The target was a DUF6299 family protein from Streptomyces: MSAAPTGTVSTDGTVTVFGAYRCSPSSGPGPVFVASSVRVGEVRHGIGGTPATCDGVEHTWVNQDKLVLGAPVAPGPAEVEATLVHLDTGSGLPMPSIIATNRHEIELRPAKG

The starting design was a 76-residue minibinder: MKIKTIEDVKKEAELIQKKLPNATETILEYEKGGKKYVAVFFMEKDEDSDEYRLIEMLKFEFEDGKVVKIRRKIYQ

Predicted structure:
Amino acid sequence: MSAAPTGTVSTDGTVTVFGAYRCSPSSGPGPVFVASSVRVGEVRHGIGGTPATCDGVEHTWVNQDKLVLGAPVAPGPAEVEATLVHLDTGSGLPMPSIIATNRHEIELRPAKG
Amino acid sequence: MKIKTIEDVKKEAELIQKKLPNATETILEYEKGGKKYVAVFFMEKDEDSDEYRLIEMLKFEFEDGKVVKIRRKIYQ
């Protein structure tokens, strides 16, 4: 799986990251998600989690979230992390399993018109 | 603090994230048995592998857009 070398941040604190992934059908029950985060300075911020289609075909993903607590995320360098997460819901507590991960530096650019 | 809405869930997750600055926060919505849930995970990635260690989990059960049950577990 991959994340693009750029993402955006709007003035209201909305961060958007995107990329591509591919996964095969799971042998276990439960959904698969594309999860993401960005680290800016010393703080990592979670950016959504969207359903994934695991059919062996490459798909794009886009995750977007408004970051509301703490200092606003400013445009500039950040570290993206993208993961494919299988959520095992077969027991009382949901259990995540990481299928794939990608971490690298990106640039967050202003998104506003 | 009382957590009633998805916005309250996100606020609680950000407060926990400040205490775990190296952890990856993951928020996932799923359904089981006709009920809607939101799970929040905090995981730390191993530097030398693609393995993650689960640090903390919160599970929120929703009914009519409101939180009706909360489960939290902190892992060692």

Every structure and binding outcome here was a prediction from a modelled interface, and none was measured.

The first variant combined E14Q, K18E and L28Y. From what the model said, these edits likely diminished binding greatly relative to the parent, meaning the best design so far. In the parent, binder Glu14 hydrogen-bonded to the backbone of target Leu69, binder Lys18 had no lasting partner, and binder Leu28 rested against target Phe33 and Leu87. The variant could not be placed reliably. A larger, more polar tyrosine may have fitted that hydrophobic patch poorly, but no edit was isolated.

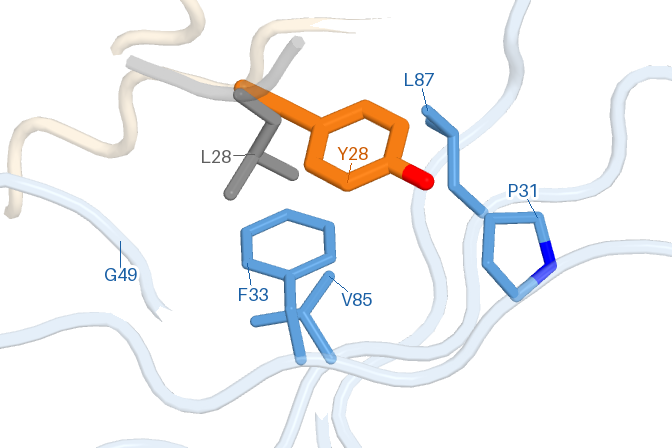
Binder edit L28Y, with the old side chain gray, the new one orange, and target residues including Phe33 and Leu87 blue. The close-ups each come from a single predicted structure, whose polar contacts are dashed; some don't hold up in repeat predictions, and the text doesn't count them.

When K32N, Y52N and K59W were introduced, what we saw was looser predicted binding. Binder Lys32 had hydrogen-bonded to the target backbone at Thr89 and Ser91, and binder Tyr52 to target Glu81 and Thr101. The shorter asparagines kept none of these bonds. Binder Trp59 lay against target Leu93 and Pro94 but gave up lysine's bond to target Gly92, so the cost may have been spread over all three sites.

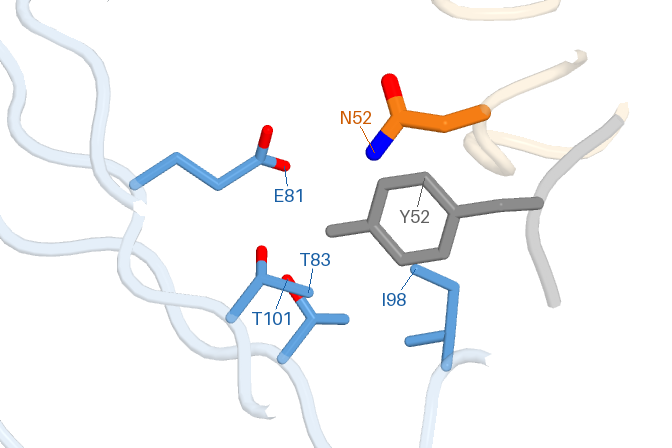
Binder edit Y52N beside target Glu81, Thr83, Ile98 and Thr101.

The Y30W variant was compared with the parent, and its modelled binding was judged worse. Binder Tyr30, on the first strand, had touched target Leu87, Thr89 and Pro94. Tryptophan missed Thr89, and nearby binder Lys32 lost its packing there and its bond to target Ser91. The bulkier ring apparently disturbed the fit against this target loop.

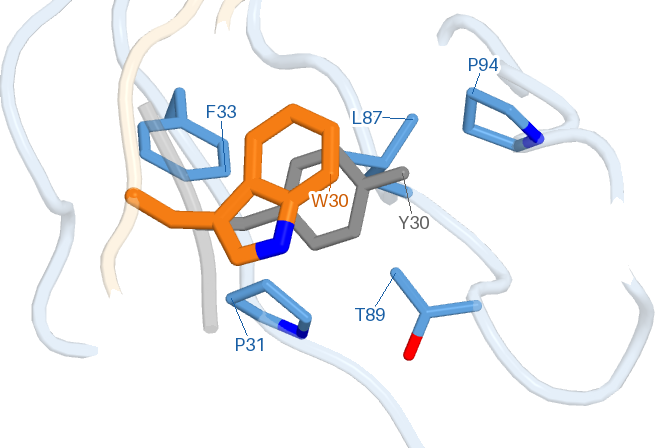
Binder edit Y30W among target Leu87, Thr89 and Pro94.

After Y30T, K32A and R71N, the binder showed a large loss in predicted affinity. Binder Tyr30 and Lys32 had held the target loop around Thr89, while binder Arg71 leaned on target Leu93. No dependable complex emerged, so the new contacts were unknown. Shortening three side chains along one target loop plausibly removed too much support.

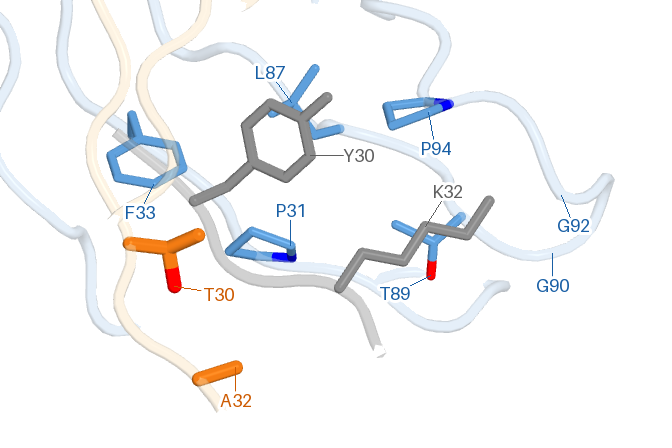
Binder edits Y30T and K32A near target Leu87, Thr89 and Pro94.

According to the model, K59S likely had little effect on binding. Binder Lys59 had hydrogen-bonded to the backbone of target Gly92, and serine bonded to that of target Pro94 instead. The binder shifted, losing the salt bridge from its Lys10 to target Asp65 while its Tyr30 gained contact with target Pro31. These exchanges seemed to balance, and the edit was not kept.

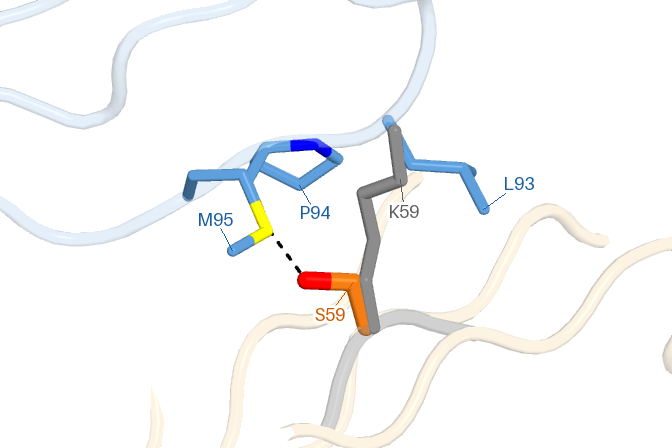
Binder edit K59S near target Leu93, Pro94 and Met95, with the old binder overlaid on the new pose.

With E14L, N22D and Y52V in place, we saw looser computed binding. Binder Leu14 touched target Val43 and Leu69 but could not make glutamate's hydrogen bond, and binder Asp22 lost a faint contact with target Arg39. Binder Val52 reached only target Ile98, where tyrosine had also engaged Glu81, Thr83 and Thr101. Losing that reach was a plausible cause, though it was not tested alone.

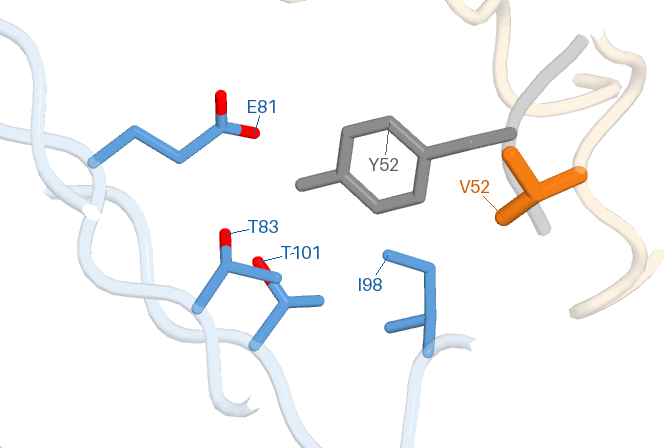
Binder edit Y52V with target Glu81, Thr83, Ile98 and Thr101.

A variant carrying E29D, Y30A and Y52I was set against the parent, and its predicted binding was judged far worse. Binder Glu29 had only grazed target Phe33, but the two tyrosines had covered separate patches, around target Leu87 and Ile98. The model found no convincing arrangement, perhaps because both rings disappeared together.

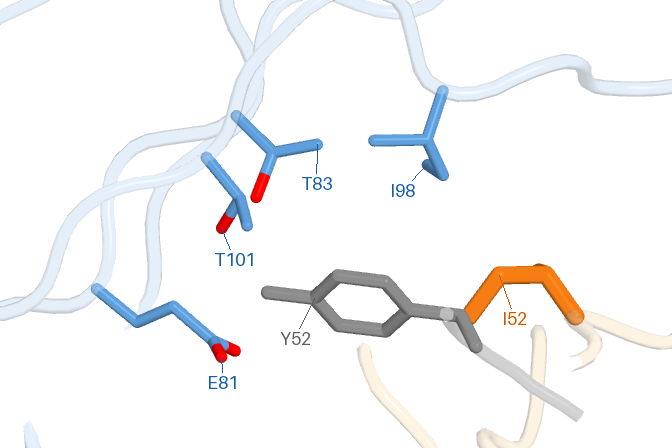
Binder edit Y52I near target Glu81, Thr83, Ile98 and Thr101.

After F41I, the binder showed rough parity with the parent in predicted affinity. Binder Phe41, on the second strand, had spanned target Leu87, Pro94 and Pro96, whereas isoleucine met only Pro96. The ring therefore seemed less important than its contacts suggested. The starting design remained the parent.

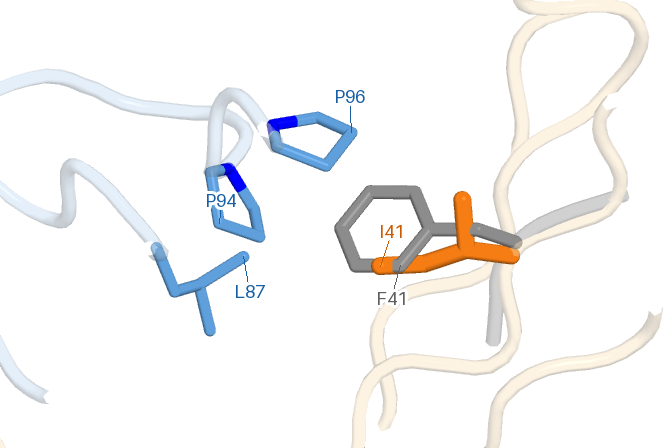
Binder edit F41I beside target Leu87, Pro94 and Pro96.

From what the model said, K73G likely left binding about the same. Binder Lys73, on the fourth strand, only brushed target Leu93, and glycine did likewise. A side chain so marginal to the interface probably had little to lose, and the parent stood.

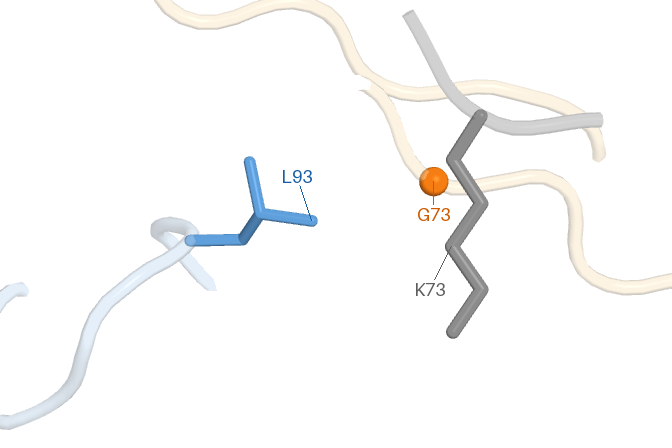
Binder edit K73G near target Leu93.

When F41S was introduced, predicted binding held about steady. The small serine gave up phenylalanine's hydrophobic contacts and scarcely reached target Pro96. The binder moved, bringing its Thr24 against target Ile98 and its Thr26 against target Val85, while its Glu14 hydrogen-bonded to target His45. That resettling may have compensated, but the edit was not carried forward.

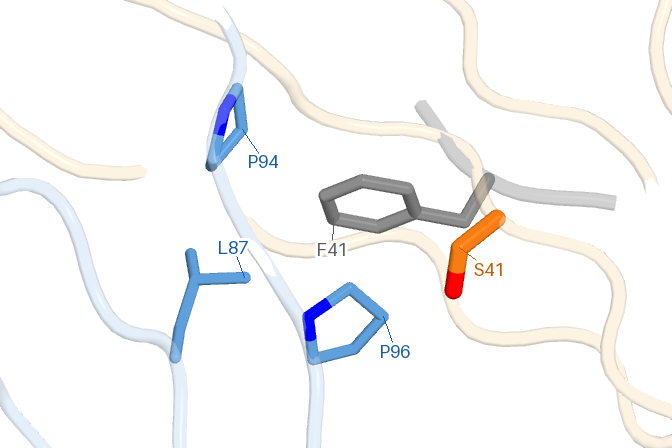
Binder edit F41S with target Leu87, Pro94 and Pro96.

The variant with M43F, L54F and R71E was judged worse than the parent in modelled binding. Binder Met43 had lain against target Pro96 and Ile98, yet phenylalanine there found no stable contact. Binder Phe54 kept leucine's contact with target Pro96 and added Ile98, and binder position 71 still touched target Leu93. Flexible methionine may have suited this surface better than a rigid ring, although the edits were not separated.

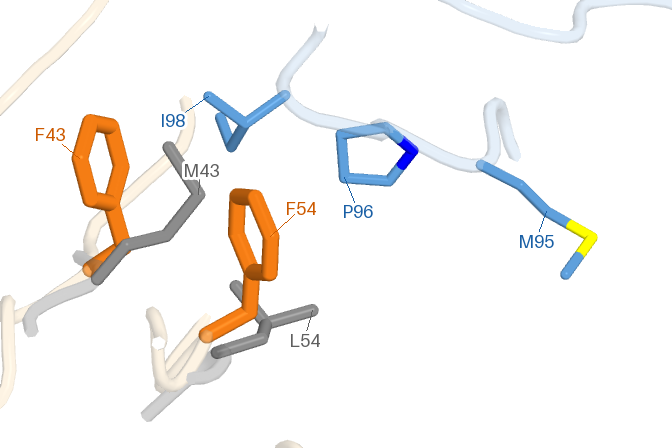
Binder edits L54F and M43F near target Met95, Pro96 and Ile98.

After N22Q, T24H and Y52K, the binder showed a loss in computed affinity. Binder Gln22 lost a glancing contact with target Arg39, while binder His24 preserved threonine's hydrogen bond to target Glu81. Binder Lys52 formed a salt bridge with that glutamate but abandoned target Thr83, Ile98 and Thr101. A charge pair, it seemed, did not replace a ring that both packed and hydrogen-bonded, though the other edits may have contributed.

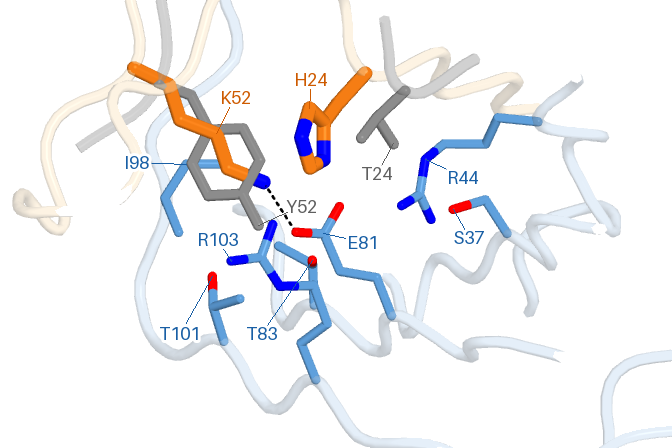
Binder edits Y52K and T24H among target residues including Glu81, Thr83, Ile98 and Thr101.

The model indicated that I27R likely enhanced binding. Binder Ile27, on the first strand, had only skimmed target Gly48 and Gly49. Arginine settled against Gly48 and formed a salt bridge with target Asp65, while its backbone hydrogen-bonded to that of Gly49. Its length and positive charge probably suited a flat glycine stretch with an acid nearby. The backbone of binder Pro21 also gained a bond to target Arg44, and this variant became the parent.

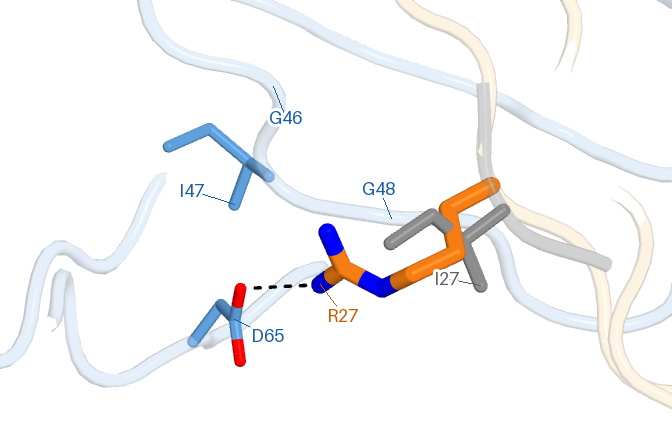
Binder edit I27R beside target Gly46, Ile47, Gly48 and Asp65.

When I6L, K11I and K45R were added to this new parent, we saw essentially steady predicted binding. Binder position 6 stayed out of contact. Binder Ile11 touched target Val68 and Leu69, where lysine had touched only the latter. Binder Arg45, like the lysine before it, lay against target Arg103, putting positive charges close together. A packing gain and a repulsion may have cancelled, or neither mattered much. The variant was set aside.

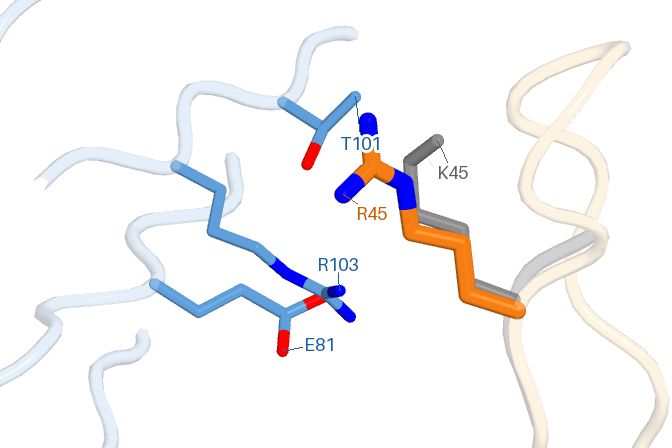
Binder edit K45R near target Glu81, Thr101 and Arg103.

The E29A variant was weighed against the parent, and its computed binding was judged worse. Glutamate and alanine alike only grazed target Phe33, so the local contacts did not explain the result. Elsewhere, binder Pro21 lost its bond to target Arg44 and binder Glu25 its packing against target Gly46, suggesting an indirect effect.

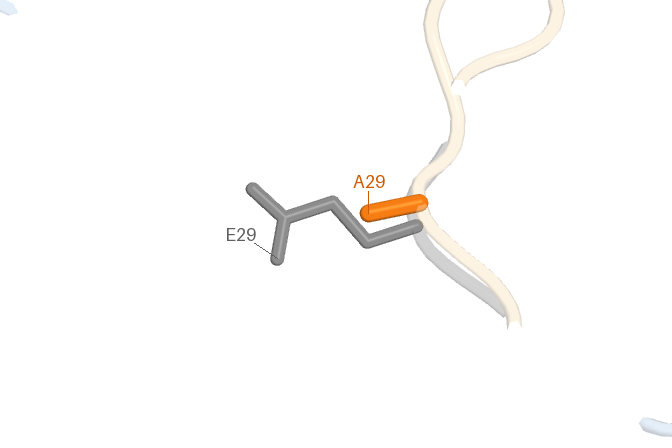
Binder edit E29A, with no target residue close enough to be drawn.

After D50G, the binder showed a drop in predicted affinity. Binder Asp50, in a loop, had rested on target Thr101, and glycine held no such contact. Nearby binder Tyr52 also lost its hydrogen bond to target Glu81. Glycine may have loosened the loop that positioned this tyrosine, and the parent stayed as it was.

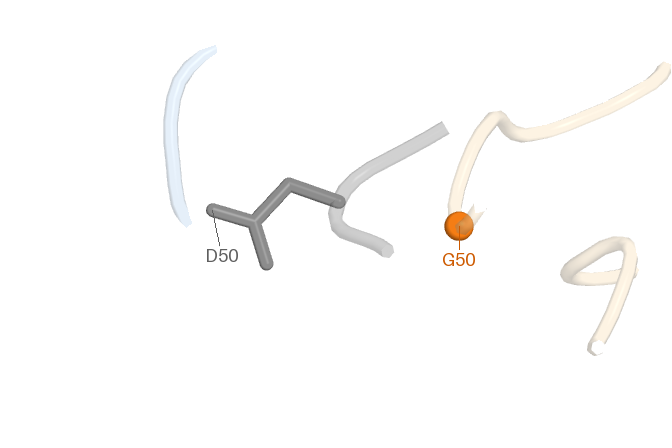
Binder edit D50G, with the old binder overlaid on the new pose and no target residue near enough to be drawn.

From what the model said, K11I, E14Q and E29A together likely enhanced binding. On the binder's helix, Ile11 again added target Val68 to its contact with Leu69. Binder Gln14 kept glutamate's packing against target Leu69 and gained a hydrogen bond to the backbone of target Arg44, perhaps because an amide can donate one. Binder Ala29 still hardly touched target Phe33, while binder Leu15 now met target Leu69 and binder Glu25 bonded to the backbone of target Gly46. No single edit could take the credit, and since E29A alone had been unfavorable, context evidently mattered. All three were carried forward into the new parent.

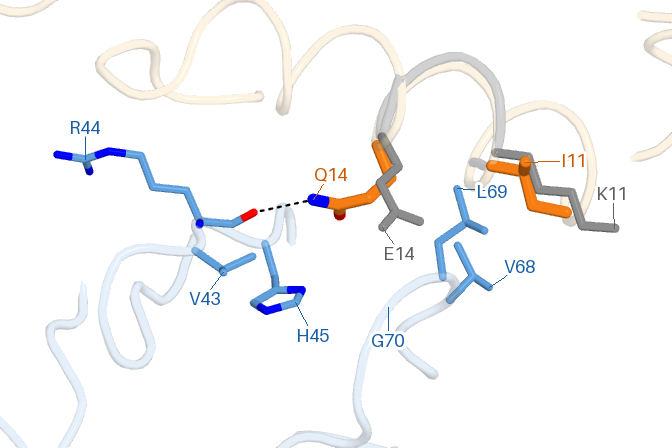
Binder edits E14Q and K11I among target residues including Arg44, Val68 and Leu69.

When K45R was introduced alone, modelled binding stayed about level. In this parent, binder Lys45 only brushed target Glu81, Thr101 and Arg103. Arginine pressed against Arg103, but their like charges may have offset the added contact. The edit was not kept.

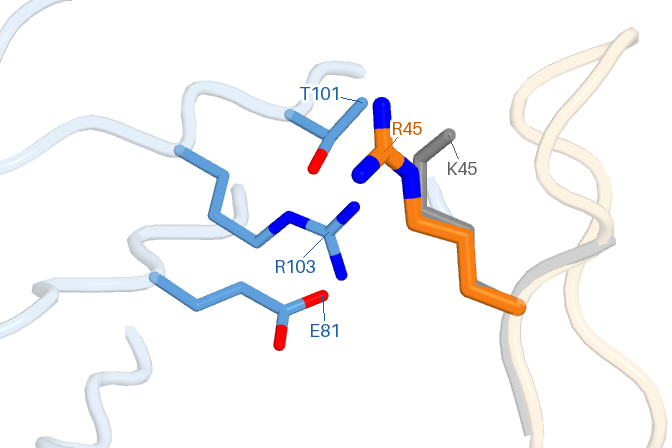
Binder edit K45R beside target Glu81, Thr101 and Arg103.

The L28D variant was compared with the parent, and its predicted binding was judged far worse. Binder Leu28 had nestled against target Phe33 and Leu87, and with aspartate the model gave no trustworthy complex. Burying a charge against hydrophobic side chains is costly, which probably explained this loss. The earlier variant containing L28Y was also consistent with a need for a nonpolar side chain of moderate size.

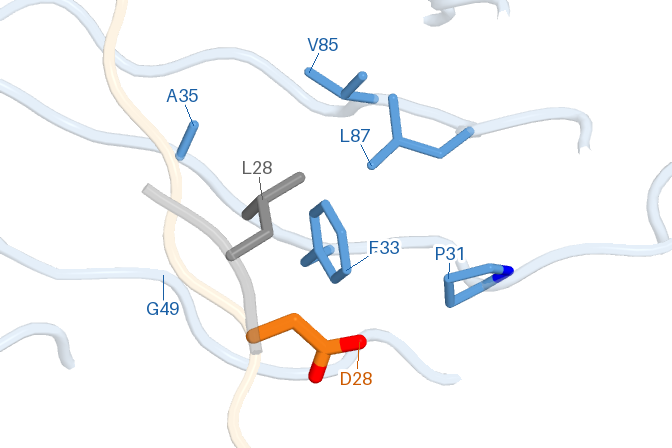
Binder edit L28D among target residues including Phe33, Val85 and Leu87.

The best design overall carried K11I, E14Q, I27R and E29A. Its interface was modelled with confidence, and it was predicted to bind far better than the starting design.

Its sequence was: MKIKTIEDVKIEAQLIQKKLPNATETRLAYEKGGKKYVAVFFMEKDEDSDEYRLIEMLKFEFEDGKVVKIRRKIYQ

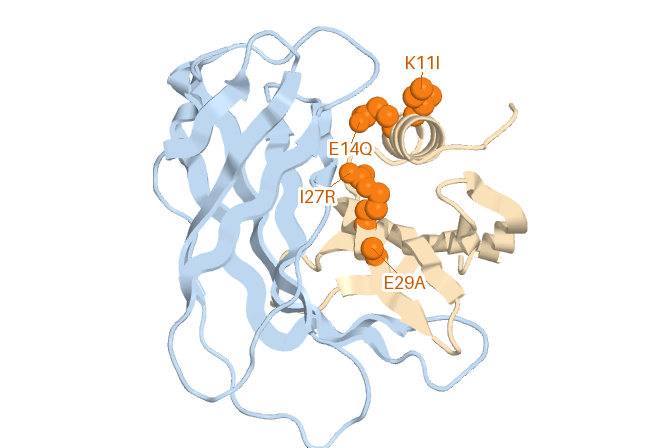
The whole final complex, with the target pale blue, the binder pale orange, and side chains that differ from the start as orange spheres.

What the predictions favored, then, was hydrophobic cover for target Phe33, Leu87, Pro94, Pro96 and Ile98, with polar contacts around it. On the binder, single edits supported leucine at 28, tyrosine at 30, arginine at 27 to reach target Asp65, and aspartate over glycine at 50. Combined edits suggested, less firmly, keeping binder Tyr52 for target Glu81 and Thr101, binder Lys32 for the target's loop backbone, and a flexible methionine at binder position 43. They also favored a hydrophobic Ile11 and an amide-bearing Gln14 on the binder's helix, facing target Val68, Leu69 and Arg44.

Binder positions 41, 45, 59 and 73 tolerated the single edits tried, without predicted gain. The predictions argued against an acidic side chain at binder position 28, a bulkier ring at 30, E29A on its own, and combinations that stripped away either of the two interface tyrosines.